The target was a bacterial DUF4326 domain-containing protein, possibly a single domain of it.

Target sequence: MPQTKVVNVNRDQYDVYIGRGSIWGNPFRIGVDGTRKEVIDKYRIYLENNEKLLYHLQTLRGKRLGCYCKPKDCHGDVIVNTLNNVLGI

Its site combined a helical stretch, from Glu48 to Gln58, with the end of the chain, from Asn85 to Ile89. The binder was a 64-residue helical minibinder.

Starting design: SLSPEELKKLVEAYVDREIAKHGLDAREAHRIVRELHEKVKNNPKLFVALIKVRLRIMRDKLAQ

Folding the sequences together gives this model.
Amino acid sequence: MPQTKVVNVNRDQYDVYIGRGSIWGNPFRIGVDGTRKEVIDKYRIYLENNEKLLYHLQTLRGKRLGCYCKPKDCHGDVIVNTLNNVLGI
Amino acid sequence: SLSPEELKKLVEAYVDREIAKHGLDAREAHRIVRELHEKVKNNPKLFVALIKVRLRIMRDKLAQ
């Protein structure tokens, strides 16, 4: 099984878009809801409390997750880390 | 507040009820509890959420 990873949509082909407009999008905005680090941490808490999104994480296994963020840190890193803790499906 | 071990026991009781209710594979369900306890025991809300998610996936596969 290829490893799930975040890619930049302008640099790489992707399988699933995770940016704004998707169900995976970060509802927290840098500058409005905090720094980059703070909005990523808010997304982590949001995802952990969203059982529907947690259920759908299985659809992302082995996929290239596309957003505009990389090489900067983003909510996609949270998705990948959380998915790793569901491994075994 | 519950210790990770106390929470694990409550989760095991919940899982046993779900096994009986839905005819789940008991060996696989208990393996999932052990796996998630080791991986996320320091995050009790996530532990419980992932147990629910994994059991739902088991139920979905039986319904197919």

Binder helix 3 supplied most of the starting interface, while helix 2 reached target Asn85 through Lys39. Each variant was made from, and compared with, the best design so far, called the incumbent. All structures and binding outcomes here were computed predictions, not measurements.

## Variant 1: V33L, H37F

Neither Val33 nor His37, both in binder helix 2, made lasting contact with the target. With V33L and H37F, computed binding went up, and this variant became the incumbent. The new residues also stayed off the target, so direct contacts did not explain the gain.

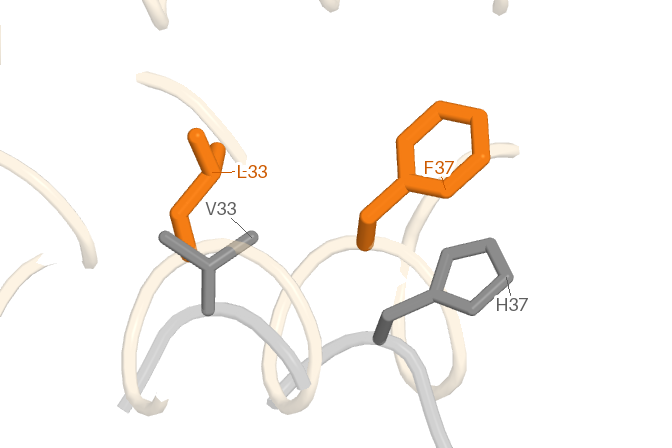
V33L and H37F, with old side chains gray and new ones orange; target residues, blue in close-ups, are too distant to appear here. Throughout, dashed lines are the polar contacts of just the one model drawn; a bond that most other predictions lack is treated as absent in the text.

## Variant 2: V53I

V53I enlarged a helix 3 valine that rested against target Leu54 and Tyr55. Predicted affinity was much lower. Isoleucine kept both partners, but binder Lys52, Arg54 and Asp60 lost contacts, suggesting that even one extra carbon disturbed the seating of the helix.

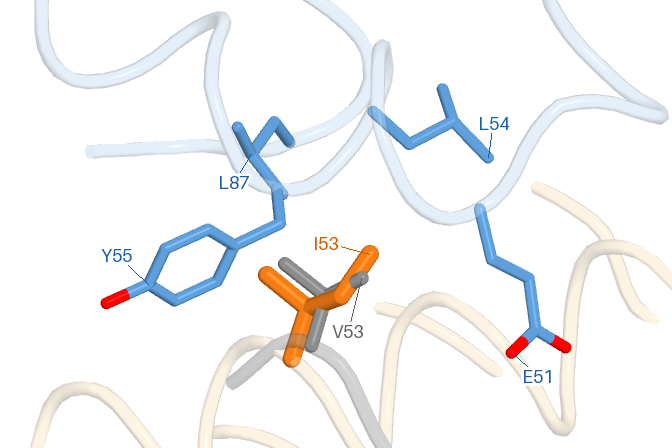
V53I with target Glu51, Leu54, Tyr55 and Leu87.

## Variant 3: R56Q

Arg56 in helix 3 lay against target Tyr55, and R56Q made it shorter and neutral. The variant underperformed in silico. Glutamine still met Tyr55, but binder Asp60 stopped packing there. New contacts from binder Lys39 to target Val86, and a salt bridge from binder Lys52 to target Glu51, evidently did not compensate.

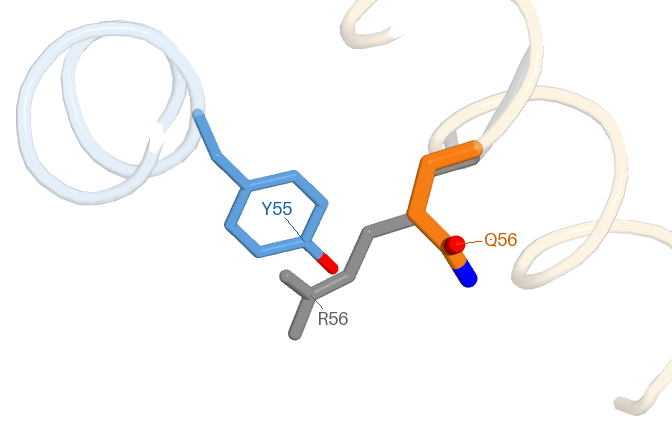
R56Q beside target Tyr55.

## Variant 4: R56V

R56V replaced the same arginine, next to target Tyr55, with a small, branched hydrophobic residue. Computed binding went down sharply. Valine touched the tyrosine, but the neighbouring contacts lost with V53I disappeared again. Its short reach and weaker preference for helices may both have mattered.

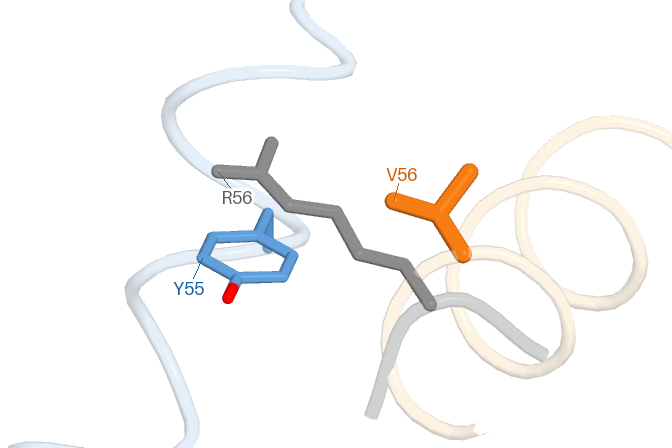
R56V beside target Tyr55.

## Variant 5: L46V, K52N, D60Y

Along helix 3, Leu46 touched target Glu48, Lys52 touched target Glu51, and Asp60 packed against and hydrogen-bonded to target Tyr55. Together, L46V, K52N and D60Y were predicted to weaken binding greatly. The binder could not be placed reliably, leaving the new contacts and each mutation's share unknown.

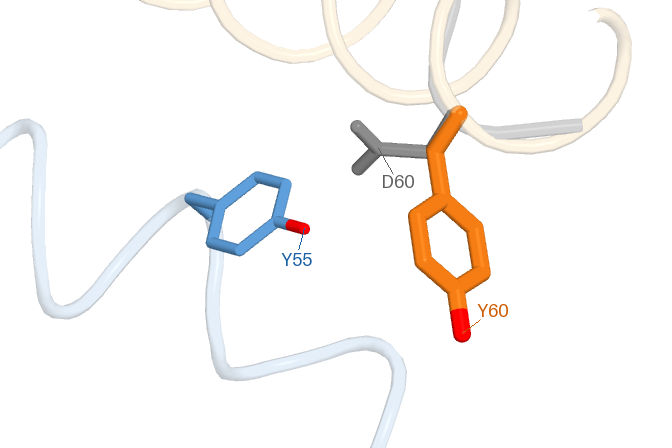
D60Y near target Tyr55, with the variant superimposed on the earlier design's pose.

## Variant 6: L36H, L46R, V53L

L36H changed a helix 2 leucine that grazed target Val86 and Leu87. L46R altered the partner of target Glu48, and V53L that of target Leu54 and Tyr55. Predicted binding was greatly reduced. No dependable arrangement emerged; making two leucines polar may have cost hydrophobic packing, but neither change was isolated.

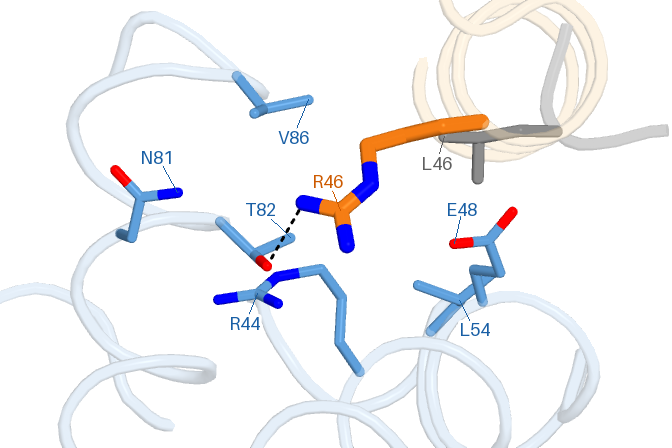
L46R amid target residues including Arg44, Glu48, Leu54 and Val86.

## Variant 7: N43E, L50F, R54Q

Binder loop residue Asn43 brushed target Glu48, and Leu50 sat against target Leu54 and Val86. Binder Arg54 hydrogen-bonded to the target backbone at Leu87 and Gly88 and touched Ile89. With N43E, L50F and R54Q, predicted affinity was far lower. The complex was too uncertain to supply a structural explanation.

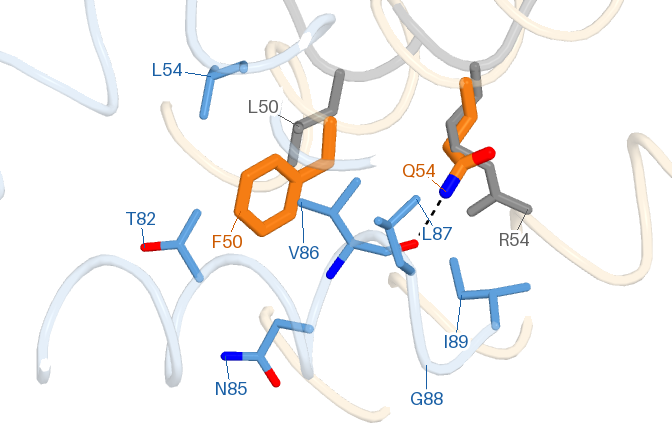
L50F and R54Q with target Leu54, Thr82 and Asn85 through Ile89.

## Variant 8: L46F, I57T

L46F enlarged the residue beside target Glu48, while I57T shrank one nestled among target Tyr55, Gln58 and Ile89. The pair underperformed badly in silico. Phe46 additionally reached target Leu54 and Val86, but Thr57 only skimmed Tyr55 and Gln58, and binder Arg54 and Asp60 lost contacts. Extra packing at one end of helix 3 apparently could not offset losses at the other.

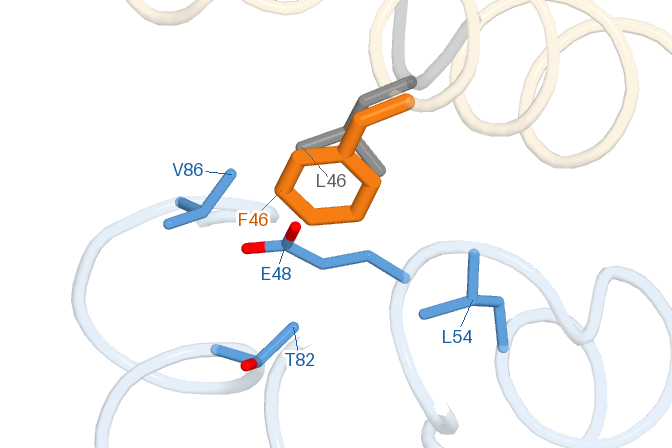
L46F with target Glu48, Leu54, Thr82 and Val86.

## Variant 9: L46Y, L50W

L46Y and L50W put aromatic rings where leucines had met target Glu48, Leu54 and Val86. Computed binding went down steeply. Tyr46 added target Leu54, and Trp50 added target Leu57 and Leu87, yet binder Arg54 lost its hydrogen bonds to the target backbone. The bulky rings may have displaced the target's tail, a reminder that more contact need not mean a better fit.

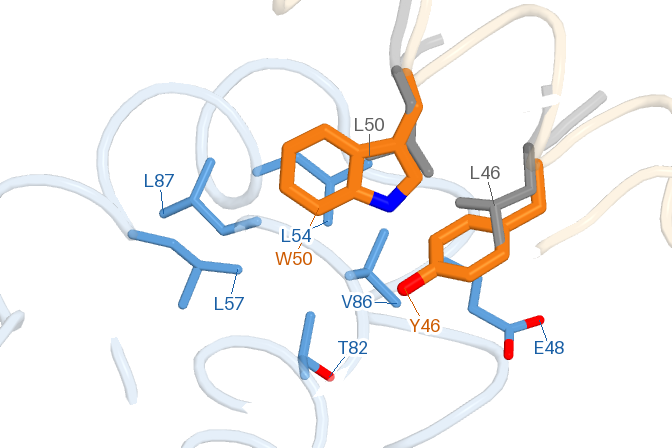
L46Y and L50W with target residues including Glu48, Leu54, Leu57, Val86 and Leu87.

## Variant 10: R56E

R56E reversed the charge of the arginine lying on target Tyr55. Predicted binding was reduced. Glutamate kept that contact, but binder Lys52 and Asp60 lost packing. Since glutamate and glutamine both cost less than valine, length and shape plausibly mattered more here than charge.

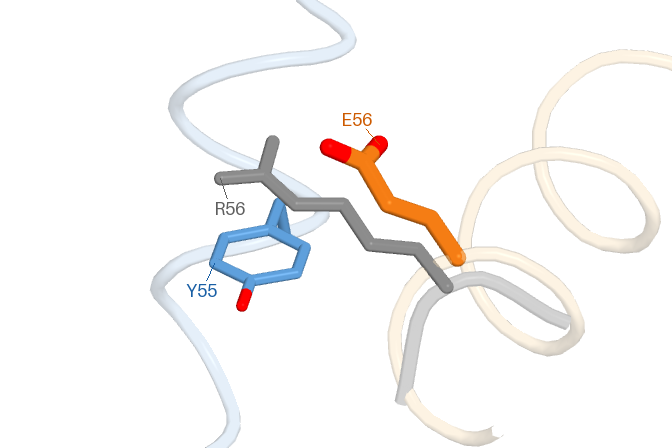
R56E beside target Tyr55.

## Variant 11: N43H

N43H placed a ring in the loop before helix 3, where asparagine lightly touched target Glu48. The mutation was predicted to weaken binding substantially. Histidine found no stable partner, and binder Lys52 and Asp60 lost packing. Asparagine may have supported a turn that positioned the helix, as its own faint contact hardly explained the effect.

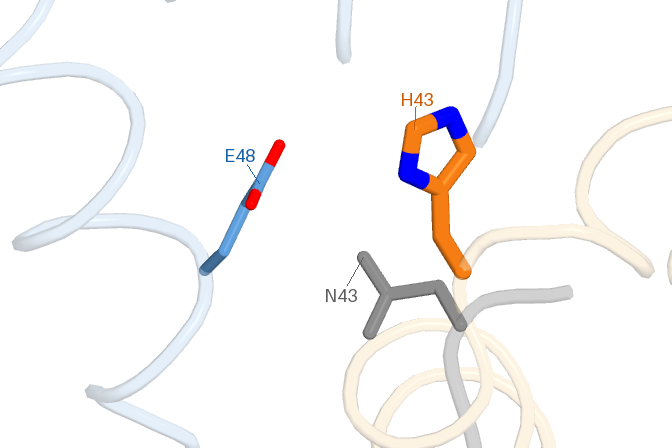
N43H near target Glu48.

## Variant 12: I57T

I57T now came alone, altering the residue that met target Tyr55, Gln58 and Ile89. Predicted affinity was much lower, and no trustworthy binding geometry was found. A smaller, polar side chain probably covered this patch poorly, which could also account for variant 8.

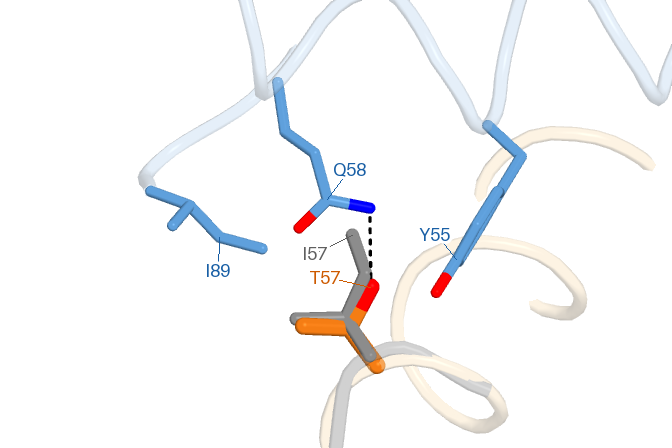
I57T with target Tyr55, Gln58 and Ile89.

## Variant 13: R27K, V40Y, K61E

R27K and K61E changed residues with no lasting target contact, while V40Y enlarged a helix 2 valine that just reached target Val86. Predicted binding was improved, and all three mutations joined the incumbent.

Tyr40 packed against Val86, whereas Lys27 and Glu61 stayed off the target. Binder Lys39 gained a hydrogen bond to the target's Asn85 backbone, and binder Val53 and Arg54 settled against target Leu87, although Arg54 let go of Gly88. Tyrosine's longer reach was a plausible contributor, but no variant separated the three mutations.

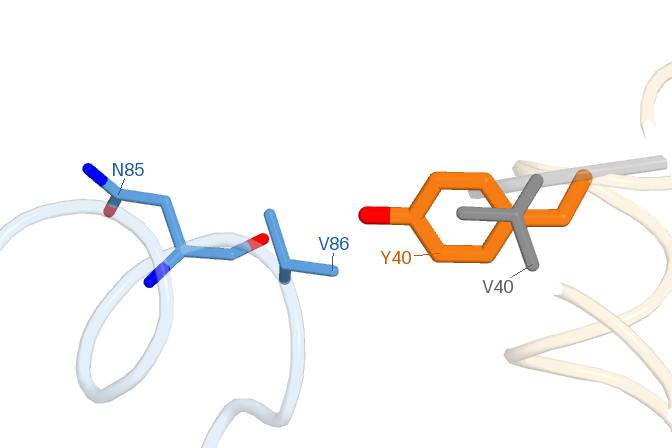
V40Y with target Asn85 and Val86.

## Variant 14: L50F

In the new incumbent, Leu50 rested on target Val86 and Leu87. With L50F, computed binding went down. Phenylalanine contacted target Leu54, Asn85 and Val86, while binder Lys39, Tyr40 and Lys45 lost contacts. As with tryptophan earlier, a ring here seemed to gain its own packing at its neighbours' expense.

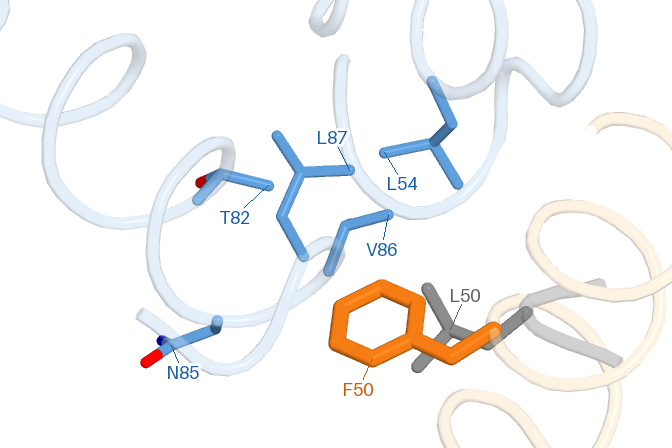
L50F with target Leu54, Thr82, Asn85, Val86 and Leu87.

## Variant 15: L36K

L36K put a long, positively charged side chain where leucine in helix 2 had only grazed target Val86. The variant outperformed the incumbent in silico and replaced it. Lys36 hydrogen-bonded to the backbone of target Val86 and Leu87. Binder Lys52 also gained a salt bridge to target Glu51, though Lys39 lost its hydrogen bond. Carbonyls at the end of a helix often lack partners, so the lysine's amino group probably capped this target helix.

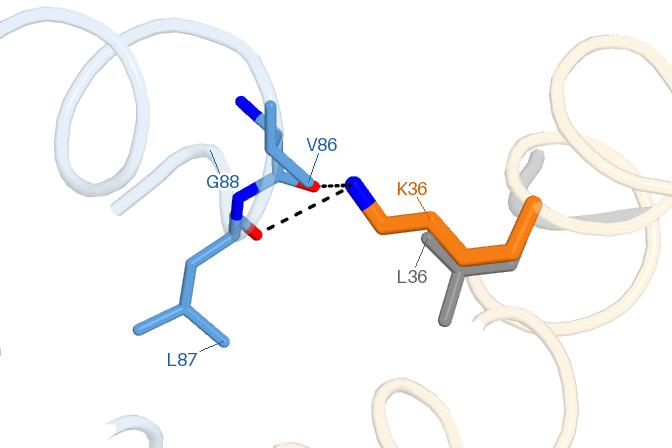
L36K with target Val86, Leu87 and Gly88.

## Variant 16: A49R, V53I, R54K

Binder Ala49 brushed target Glu51 and Leu54, Val53 lay on target Leu54, Tyr55 and Leu87, and Arg54 held target Leu87 and Ile89. With A49R, V53I and R54K, predicted binding was sharply reduced. Arg49 formed hydrogen bonds and a salt bridge to target Glu51, Ile53 kept valine's partners, and Lys54 bonded to the target backbone but missed Ile89. Binder Lys45, Leu46 and Lys52 lost packing. V53I, already costly alone, was a likely contributor.

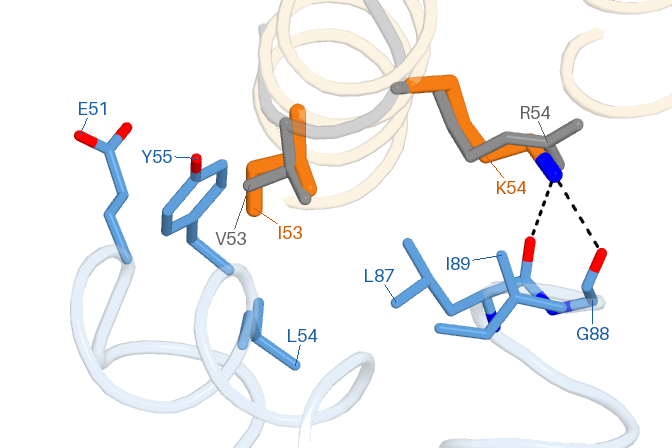
V53I and R54K with target Glu51, Leu54, Tyr55 and Leu87 through Ile89.

## Variant 17: L50M, R56M

L50M and R56M replaced the leucine on target Val86 and Leu87 and the arginine on target Tyr55. Predicted affinity was far lower. Both methionines kept those partners, and Met50 added target Leu54, so the contacts did not explain the drop.

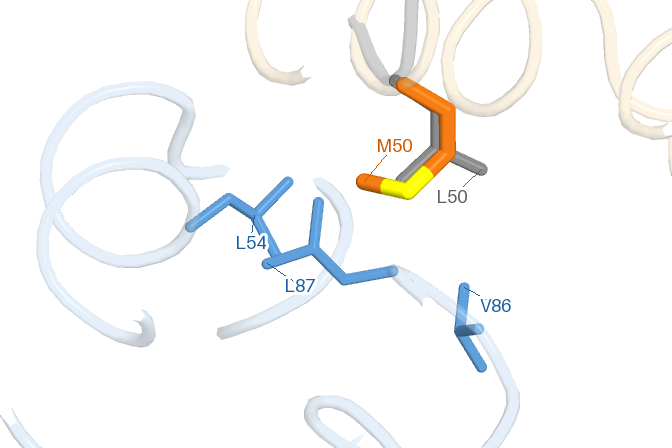
L50M with target Leu54, Val86 and Leu87.

## Variant 18: L46Q

Binder Leu46 now spanned target Glu48 and Val86, and L46Q made it polar. Computed binding went down a long way. Glutamine hydrogen-bonded to Glu48 but no longer packed against Val86. A bond made in competition with water was probably poor compensation for hydrophobic contact.

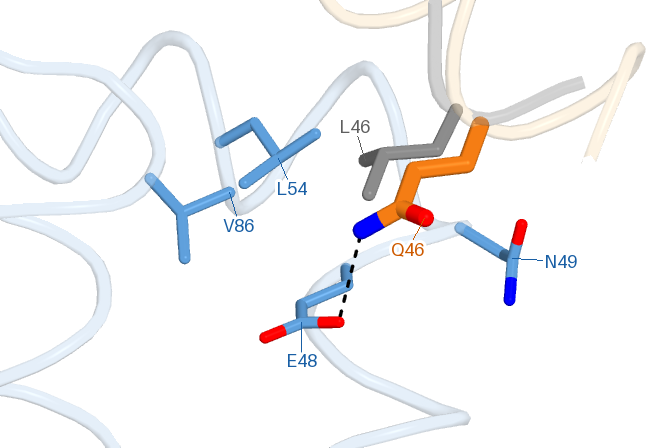
L46Q with target Glu48, Asn49, Leu54 and Val86.

## Variant 19: K36H

K36H replaced the lysine bonded to the backbone of target Val86 and Leu87. It was predicted to weaken binding. Histidine leaned on Leu87 without those hydrogen bonds, consistent with a shorter, mostly neutral side chain making a poorer helix cap.

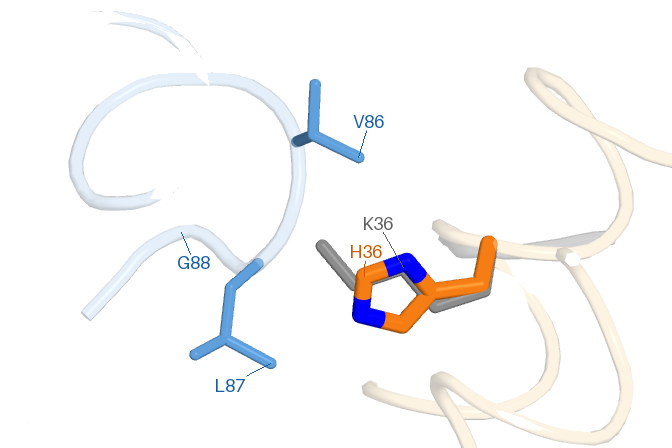
K36H with target Val86, Leu87 and Gly88.

## The final design and its interface

The best design was variant 15, carrying R27K, V33L, L36K, H37F, V40Y and K61E. Its predicted affinity was far higher than that of the starting design, and its interface was modelled with confidence.

Final design: SLSPEELKKLVEAYVDREIAKHGLDAKEAHRILREKFEKYKNNPKLFVALIKVRLRIMRDELAQ

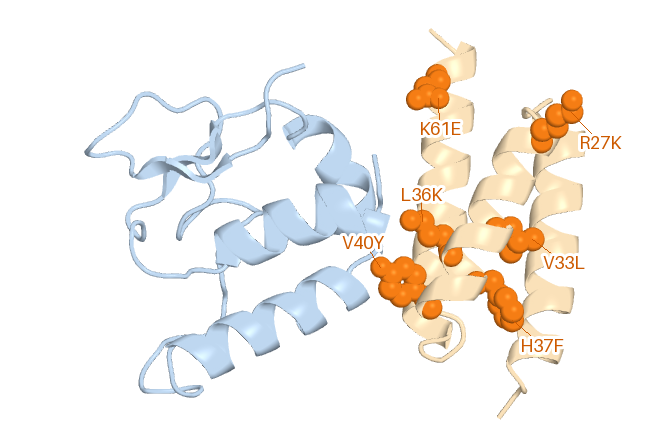
The whole final complex, with the target pale blue, the binder pale orange and side chains that differ from the start as orange spheres.

The predictions favored a closely fitted aliphatic face on binder helix 3: Leu46, Leu50, Val53 and Ile57, covering target Leu54, Tyr55, Val86 and Leu87. Charged binder residues bordered it, with Lys52 pairing with target Glu51, Arg54 holding the target's tail, and Arg56 and Asp60 meeting target Tyr55. Arginine was the best residue tried at position 56, and asparagine was preferred to histidine at loop position 43.

They disfavored extra bulk at binder positions 50 and 53, polar replacements at 46 and 57, and a short, branched residue at 56. Every predicted gain left the contacting residues of helix 3 in place and included changes to helix 2. There, the favored design had lysine at position 36 to donate hydrogen bonds to the end of the target's last helix and, on less direct evidence, tyrosine at position 40 to cover target Val86.